The target is the twitching motility protein PilT from Brachybacterium, or possibly one domain of it: MELLVDTHVLIWGMAQPDRLSTAAADAFPDSDVAVLVSAASAWELATKVRIGKLPGGESLVLDYARNLERWLARELPVSSADALLAGTLSWTHRDPFDRMLAAQALRRGCALVSSDRVFDQVGGVHRIW

The starting binder is a nanobody (VHH): EVKLVESGGGLVQPGGSLRLSCAASGFTVSNANMGWYRQTPGKQRDLVADITTSGSTWYGDSVKGRFTISRDNTKNTVYLQMNSLKPEDTAVYYCAARRRPFSLTLYWGQGTQVTVSS

Co-folded model of the target and the binder:
């Protein structure tokens, strides 16, 4: 079973782990589960740091790959097929990062770990929280 | 049953060296993120060094260049070589393992005391 985390869950794991433990009790079972992080989340994180929307987050960008390994997460690269689906989803939500996460969850058949209920609007996306 | 058993702590003079060992059972150390933490009375446990499944290492700024974490997969053991010890390094040292992705439930050893004093 594979889980894709959204960018918010990633940031919590790297910077605010107490919030992750409260939120994650049901989402990250103590079983043989792979956790994936989209390269789109790396882009969103770096963007938020650059534009000042994530104060103190510069080290999260600098240590990004190391932190993925520390949390035993695997990176999921973005393919052109992922991007084409993200761009064409029948979904009114405009956020390109969320659209990419939804597309990758659909194409890979993985559950999406996110507290954001907007993903419930996308048919076939299995949101866990 | 998962167990972590630390050894190698003790009393040492400033400038001295110690090698801590963490013998693991119930899981394979190369499948986990293995770390050394230290705690002084009244403070939280601080990450000192860790080693990932790929063998990548990280060190806290106060120990970088003096401490080396390593792993021996044949003995299922993680080590912390501590050189150039300072009084500020005095603490209880704990071995810890993250075995599951995004789990905040670490597996801990019982700890071993390191005292650096003249």
């Amino acid at each position: 079973m594979e889980l894709l985390v959204d960018t918010h869950v990633l940031i919590w794991g790297m910077a605010q782990p107490d919030r992750l433990s409260t939120a994650a009790a049901d989402a990250f079972p103590d079983s043989d589960v792979a956790v994936l992080v989209s390269a789109a989340s790396a882009w969103e994180l770096a963007t938020k740091v650059r534009i000042g929307k994530l104060p103190g987050g510069e080290s999260l960008v600098l240590d990004y790959a190391r932190n993925l390994e520390r949390w035993l997460a695997r990176e999921l690269p973005v393919s052109s097929a992922d991007a084409l689906l993200a761009g064409t989803l029948s979904w009114t939500h405009r956020d390109p990062f969320d659209r990419m996460l939804a597309a990758q969850a659909l194409r890979r058949g993985c559950a999406l770990v996110s507290s954001d209920r907007v993903f419930d609007q996308v048919g076939g996306v299995h949101r866990i929280w | 049953e998962v167990k972590l058993v630390e050894s190698g702590g003790g009393l040492v003079q400033p400038g001295g060296s110690l090698r801590l060992s963490c013998a693991a059972s119930g899981f394979t150390v190369s499948n986990a993120n293995m770390g050394w933490y230290r705690q002084t009375p009244g403070k939280q446990r601080d990450l000192v060094a860790d080693i990932t499944t790929s063998g990548s290492t990280w060190y806290g700024d106060s120990v970088k260049g003096r401490f080396t974490i390593s792993r021996d997969n044949t003995k299922n053991t993680v080590y912390l070589q501590m050189n150039s010890l300072k009084p500020e390094d005095t603490a209880v040292y704990y071995c810890a393992a993250r075995r599951r992705p995004f789990s905040l439930t670490l597996y801990w050893g019982q700890g071993t005391q390191v005292t650096v004093s003249s």

The site on the target combines hydrophobic residues, including Phe28, Val35, Trp71 and Leu72, with a charged stretch of helix bearing Arg66, Glu69 and Arg70 and an acidic loop bearing Asp30 and Asp32. The starting nanobody sets CDR2 against the charged helix and CDR3 against the hydrophobic patch. Residues are numbered sequentially along each chain, with no antibody scheme.

Every structure and outcome here is computed, and none is measured. Each mutant is made from, and compared with, the incumbent, meaning the best design so far.

What do Trp58→Tyr, Arg98→Pro and Phe102→Leu do to the starting nanobody?

Predicted affinity falls sharply, and the start remains the incumbent. In the start, Trp58 rests against the target's Arg66, Arg98 hydrogen-bonds to the backbone of its Arg70, and Phe102 sits among its Phe28, Val35 and Trp71. The mutant cannot be placed reliably. Proline cannot supply arginine's hydrogen bond and leucine offers less surface than phenylalanine, but the blame cannot be divided among the replacements.

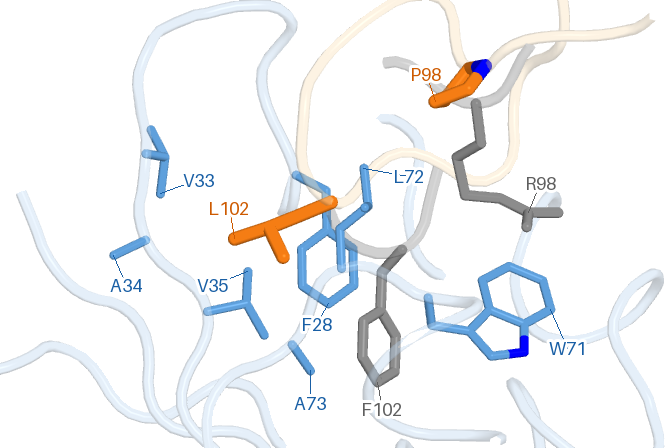
Phe102→Leu and Arg98→Pro are laid onto the earlier pose near target Phe28, Val35 and Trp71, with old side chains gray, new ones orange and target residues blue. Throughout, dashed lines are the polar contacts of just the one model drawn; the discussion ignores those that don't recur across predictions.

How does the pair Asn31→Arg and Thr52→Tyr fare?

Predicted affinity rises, and both replacements are carried forward. In CDR1, Asn31 has no lasting partner, whereas Arg31 forms a salt bridge with the target's Asp32. In CDR2, Thr52 contacts only the target's Glu69, while Tyr52 lies across Arg66, Glu69 and Arg70 and trades a hydrogen bond with Glu69 for one with Arg66.

Nearby, the binder's Asn33 gains hydrogen bonds to the target backbone, and its Asp50 loses a salt bridge with target Arg70. A positive charge by the acidic loop and a broad ring over the helix's long side chains are both plausible benefits, though neither is tested alone.

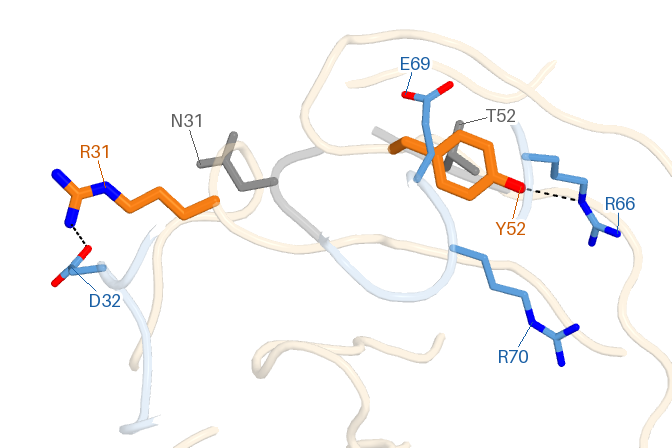
Thr52→Tyr and Asn31→Arg are shown with target Asp32, Arg66, Glu69 and Arg70.

What happens with Phe102→Arg alone?

The fall in predicted affinity is large, so the incumbent stays. Phe102, in CDR3, nestles against the target's Gly13, Phe28 and Trp71 and shares a main-chain hydrogen bond with Trp71. With arginine there, no dependable binding arrangement emerges. The likely reason is that this greasy patch suits an aromatic ring and offers little compensation for burying a charge.

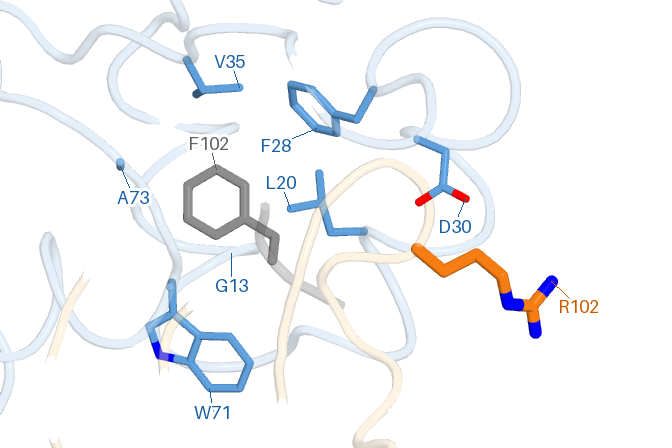
Phe102→Arg is laid onto the earlier pose among target Gly13, Phe28, Val35 and Trp71.

What if CDR3 takes Arg99→His, Arg100→His and Pro101→Val?

Predicted affinity drops steeply, and the mutant is set aside. In the incumbent, Arg99 only grazes the target, but Arg100 pairs with the charge of target Asp30 and hydrogen-bonds to the backbone of Phe28. The binder's Pro101 fits against target Val35 and Leu72. The mutant's position is uncertain, so lost charge pairing and a less rigid loop are only possible explanations.

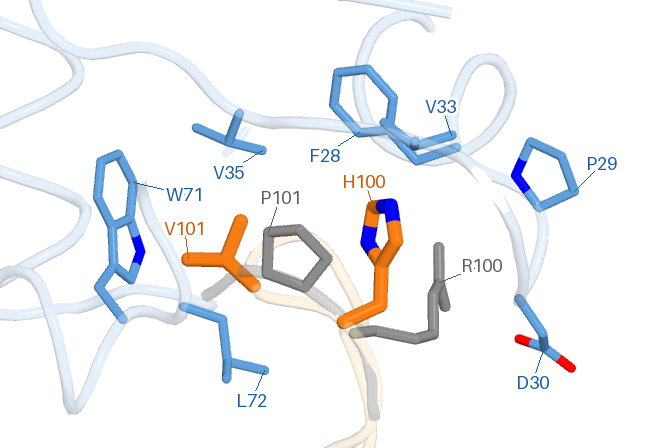
Arg100→His and Pro101→Val appear with target Phe28, Asp30, Val35 and Leu72.

Where do Asn33→Val, Arg99→Val and Leu104→Asn lead?

They raise predicted affinity, making this mutant the incumbent. In CDR1, Val33 gives up asparagine's hydrogen bonds to the backbone of target Glu69 and Arg70 and leans on Arg70 and Leu72. Position 99 stays at the fringe, and Asn104 meets the target's Pro17 as leucine does. Nonpolar packing at position 33 may be worth more than the lost bonds, but no single replacement can be credited.

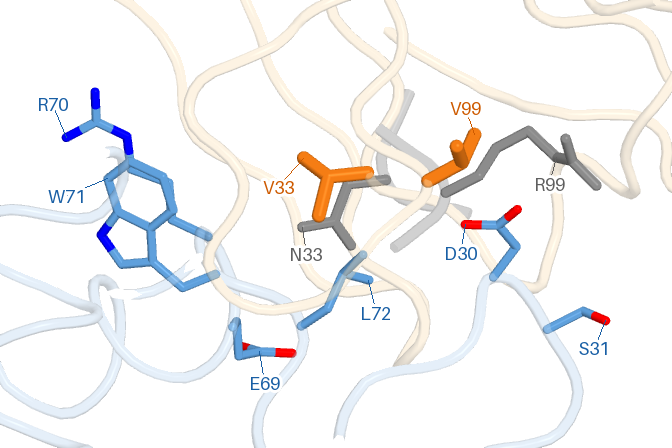
Asn33→Val and Arg99→Val are drawn with target Asp30, Glu69, Arg70 and Leu72.

What is the effect of Arg98→Tyr?

Predicted affinity falls, and arginine is kept. Arg98 hydrogen-bonds to the backbone of the target's Arg70 and lies against Trp71, at the price of bringing two positive charges close. Tyr98 avoids that repulsion and still bonds to and touches Arg70, but the Trp71 contact goes, as does the salt bridge from binder Arg100 to target Asp30. Arginine's fit here appears to outweigh its awkward charge.

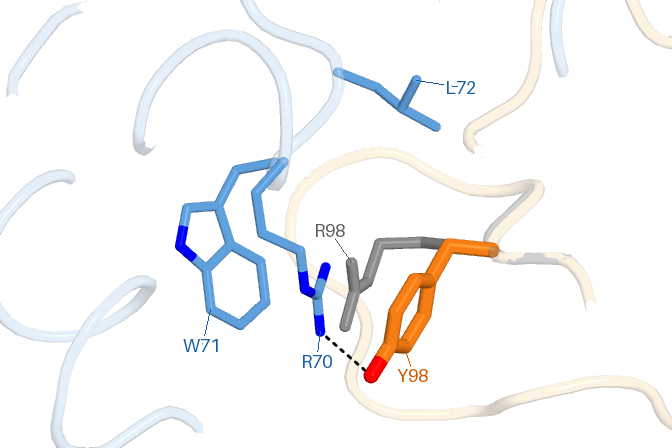
Arg98→Tyr is shown beside target Arg70, Trp71 and Leu72.

How do Arg98→Leu and Phe102→Leu compare with the incumbent?

Predicted affinity falls far below the incumbent's, and neither is kept. Leu98 touches the target's Leu72 but lacks arginine's backbone hydrogen bond and Trp71 contact. Leu102 preserves the main-chain bond and the packing with target Phe28, Val35 and Trp71, yet no longer reaches Gly13 or Leu20. Either shorter side chain could account for the loss, which a new salt bridge from binder Asp50 to target Arg66 does not offset.

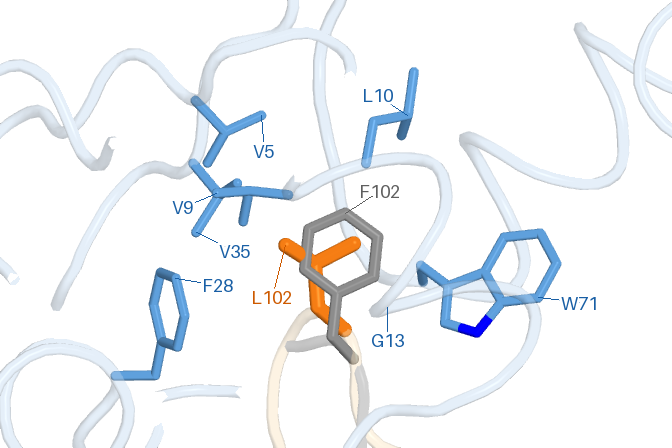
Phe102→Leu is shown among target Gly13, Phe28, Val35 and Trp71.

And what of Tyr52→Thr combined with Arg98→Leu?

This pair lowers predicted affinity greatly, leaving the incumbent in place. It removes both the ring that spans the target's Arg66, Glu69 and Arg70 and the arginine that bonds to the Arg70 backbone. No trustworthy complex is obtained, perhaps because two holds on the same helix are weakened at once.

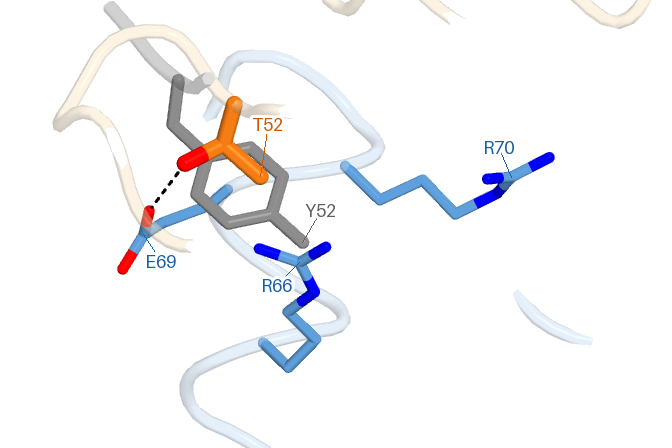
Tyr52→Thr appears with target Arg66, Glu69 and Arg70.

What comes of Arg31→Asn and Tyr52→Thr, which restore two starting residues?

Predicted affinity falls, so Arg31 and Tyr52 stay. Thr52 bonds to and touches the target's Glu69 but does not reach Arg66 or Arg70. The binder's Trp58 also leaves Arg66, although its Asp50 gains salt bridges to both arginines. Arg31 only brushes target Asp32 in this incumbent, and Asn31 loses even that. The contacts therefore point toward the tyrosine as the larger loss, without proving it.

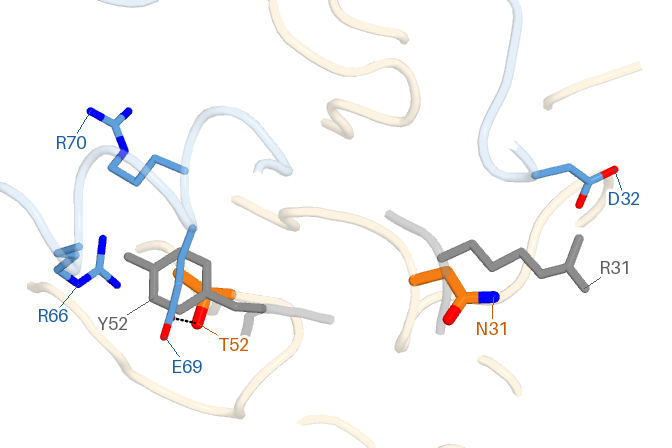
Tyr52→Thr and Arg31→Asn are drawn with target Asp32, Arg66, Glu69 and Arg70.

How does the binder respond to Val33→Lys and Trp58→Gln?

Its predicted affinity goes down, and the mutant is dropped. Val33 presses on the target's Arg70 and Leu72, whereas Lys33 merely skims Leu72. Gln58 finds no steady substitute for tryptophan's contact with target Arg66, and the unchanged Tyr52 loses its hold on Arg66 and Arg70. A lysine near these arginines may be repelled, or losing the tryptophan may loosen CDR2.

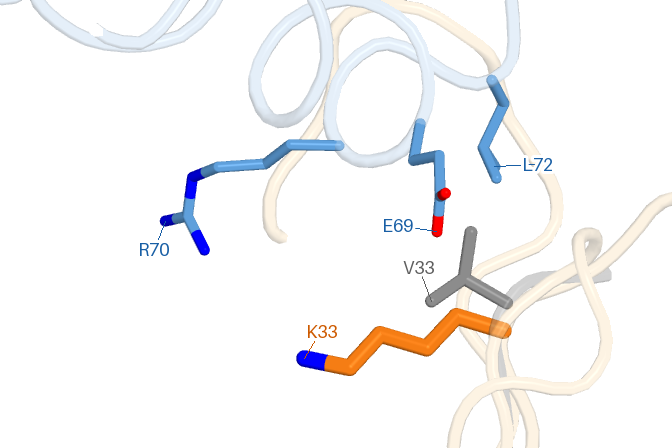
Val33→Lys is shown near target Glu69, Arg70 and Leu72.

What follows from Val33→Trp, Pro101→Met and Asn104→Val?

A steep fall in predicted affinity follows, and the incumbent holds. Its Val33 and Pro101 both adjoin the target's Leu72, with Pro101 also on Val35 and the binder's Asn104 on Pro17. The mutant has no well-defined position on the target. Bulkier side chains may crowd Leu72, and removing proline may reshape CDR3, but neither idea is tested separately.

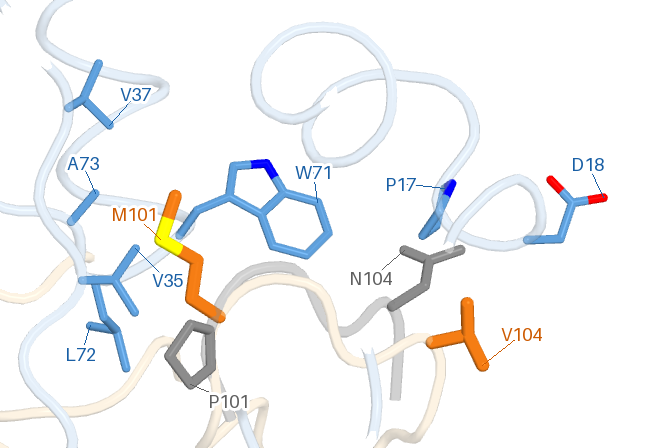
Pro101→Met and Asn104→Val appear with target Pro17, Asp18, Val35 and Leu72.

What about Tyr52→Gln, Arg98→Val and Val99→Tyr together?

Predicted affinity falls a long way, and none is retained. Glutamine lacks the flat face that Tyr52 lays on the target's helix, and a valine side chain cannot copy Arg98's hydrogen bond. Val99 has little contact to lose. The mutant's modelled placement is too uncertain to show what the new side chains do.

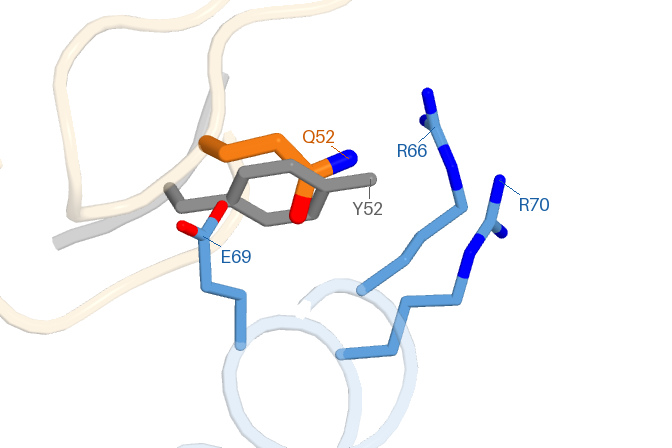
Tyr52→Gln is drawn with target Arg66, Glu69 and Arg70.

How does Ser56→Thr do alongside Arg98→Tyr?

Predicted affinity declines, and the incumbent is unchanged. In CDR2, Ser56 hydrogen-bonds to the target's Glu69, which Thr56 hardly reaches. Tyr98 again engages target Arg70 while giving up Trp71, and the binder's Asn104 gains a hydrogen bond to Arg70. Since Arg98→Tyr lowers predicted affinity by itself, the cost of the threonine is unclear.

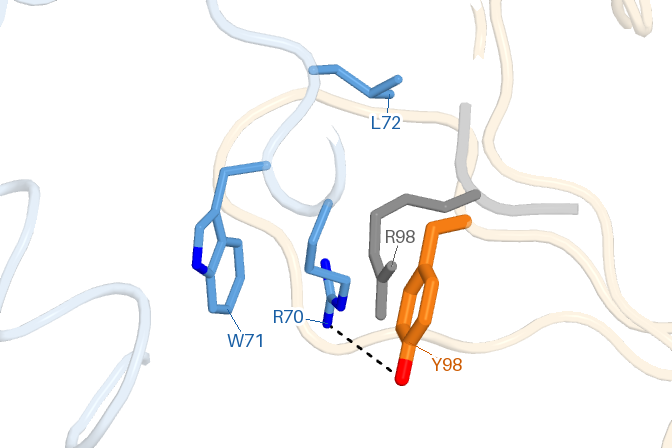
Arg98→Tyr appears next to target Arg70, Trp71 and Leu72.

What do Tyr52→Arg and Ser54→Thr bring to CDR2?

They bring a large fall in predicted affinity and are not carried forward. The incumbent's Tyr52 hydrogen-bonds to the target's Arg66, and its Ser54 to the target's Glu69, while the mutant settles into no convincing complex. An arginine at 52 could in principle pair with Glu69, but it would also sit beside Arg66 and Arg70, so repulsion is a reasonable guess. Threonine's extra methyl group may contribute too.

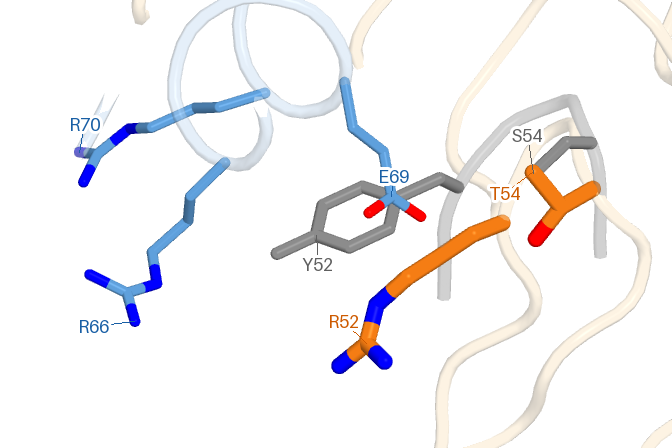
Tyr52→Arg and Ser54→Thr are shown with target Arg66, Glu69 and Arg70.

What is the result of Thr53→Leu with Val99→Ser?

Predicted affinity is essentially unchanged, and the incumbent keeps its place. Leu53, in CDR2, turns a glancing contact with the target's Leu72 into closer packing, while Ser99 remains at the edge, near target Pro29, Asp30 and Leu72. The binder's Pro101 also picks up target Phe28. Either these additions are worth little or the two replacements offset each other.

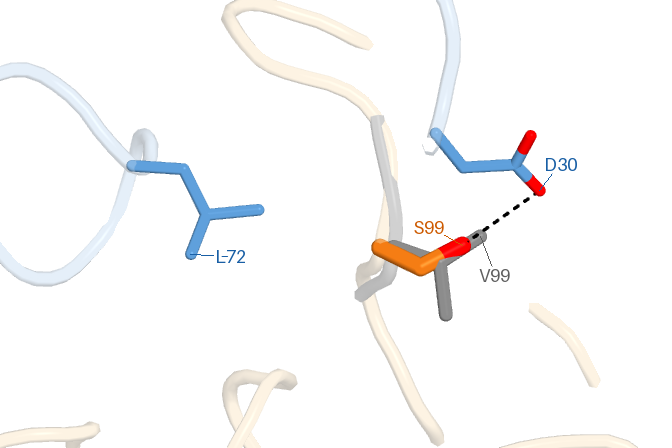
Val99→Ser is drawn near target Asp30 and Leu72.

What does Val99→Arg do on its own?

Predicted affinity rises, and this mutant, which restores the starting residue, becomes the incumbent. Val99 lightly touches the target's Asp30 and Leu72, and Arg99 just as lightly touches Ser31 and Leu72. The binder's Pro101 gains target Phe28, but it does so in the previous mutant without benefit, so the contacts do not explain the rise. Longer-range attraction to the acidic loop is one possibility. The result also suggests that the earlier gain accompanying Arg99→Val comes from Val33, Asn104 or both.

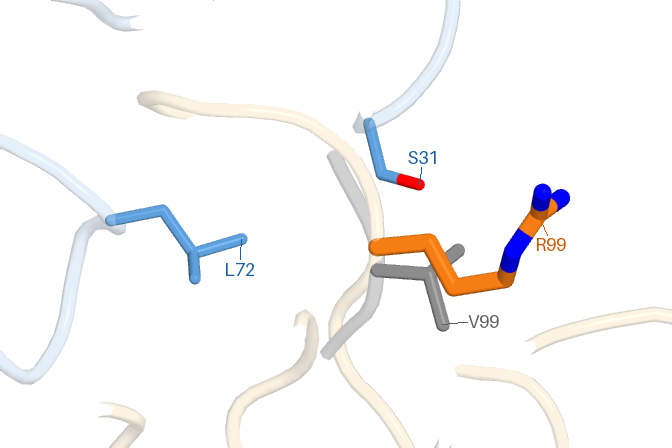
Val99→Arg is shown near target Ser31 and Leu72.

Which design ranks highest overall?

It is this last mutant: EVKLVESGGGLVQPGGSLRLSCAASGFTVSRAVMGWYRQTPGKQRDLVADIYTSGSTWYGDSVKGRFTISRDNTKNTVYLQMNSLKPEDTAVYYCAARRRPFSNTLYWGQGTQVTVSS

It differs from the start by Asn31→Arg, Asn33→Val, Thr52→Tyr and Leu104→Asn. Its predicted affinity is far higher, and its interface is modelled with confidence.

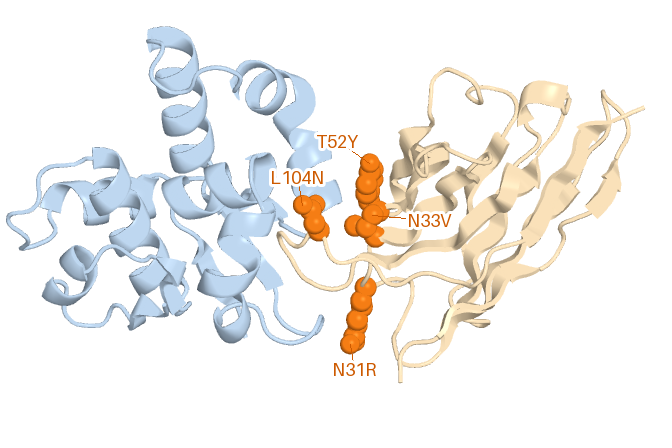
The whole final complex is shown with the target pale blue, the binder pale orange and the side chains that differ from the start as orange spheres.

What, then, does this target want from a binder?

On the hydrophobic patch, the predictions favor a CDR3 with phenylalanine at 102, packed among the target's Val5, Leu10, Gly13, Phe28, Val35 and Trp71 and hydrogen-bonded to the Trp71 backbone. They also favor arginine at 98, reaching the backbone of target Arg70, and arginine over valine at 99. The best design keeps Arg100, bonded to the backbone of target Phe28, and the compact Pro101, though both are varied only in combinations.

Along the charged helix, the favored arrangement has aromatic Tyr52 and Trp58 against target Arg66, small hydroxyl-bearing Ser54 and Ser56 bonded to target Glu69, and nonpolar Val33 against target Arg70 and Leu72. At the margins, the binder's Arg31 pairs with target Asp32, and its Asn104 hydrogen-bonds to target Asp18.

The predictions argue most directly against arginine at 102 and tyrosine at 98. On the weaker evidence of combined replacements, they also disfavor shortening either of those side chains, removing the ring at 52 or the proline at 101, and putting a bulky or positively charged residue at 33.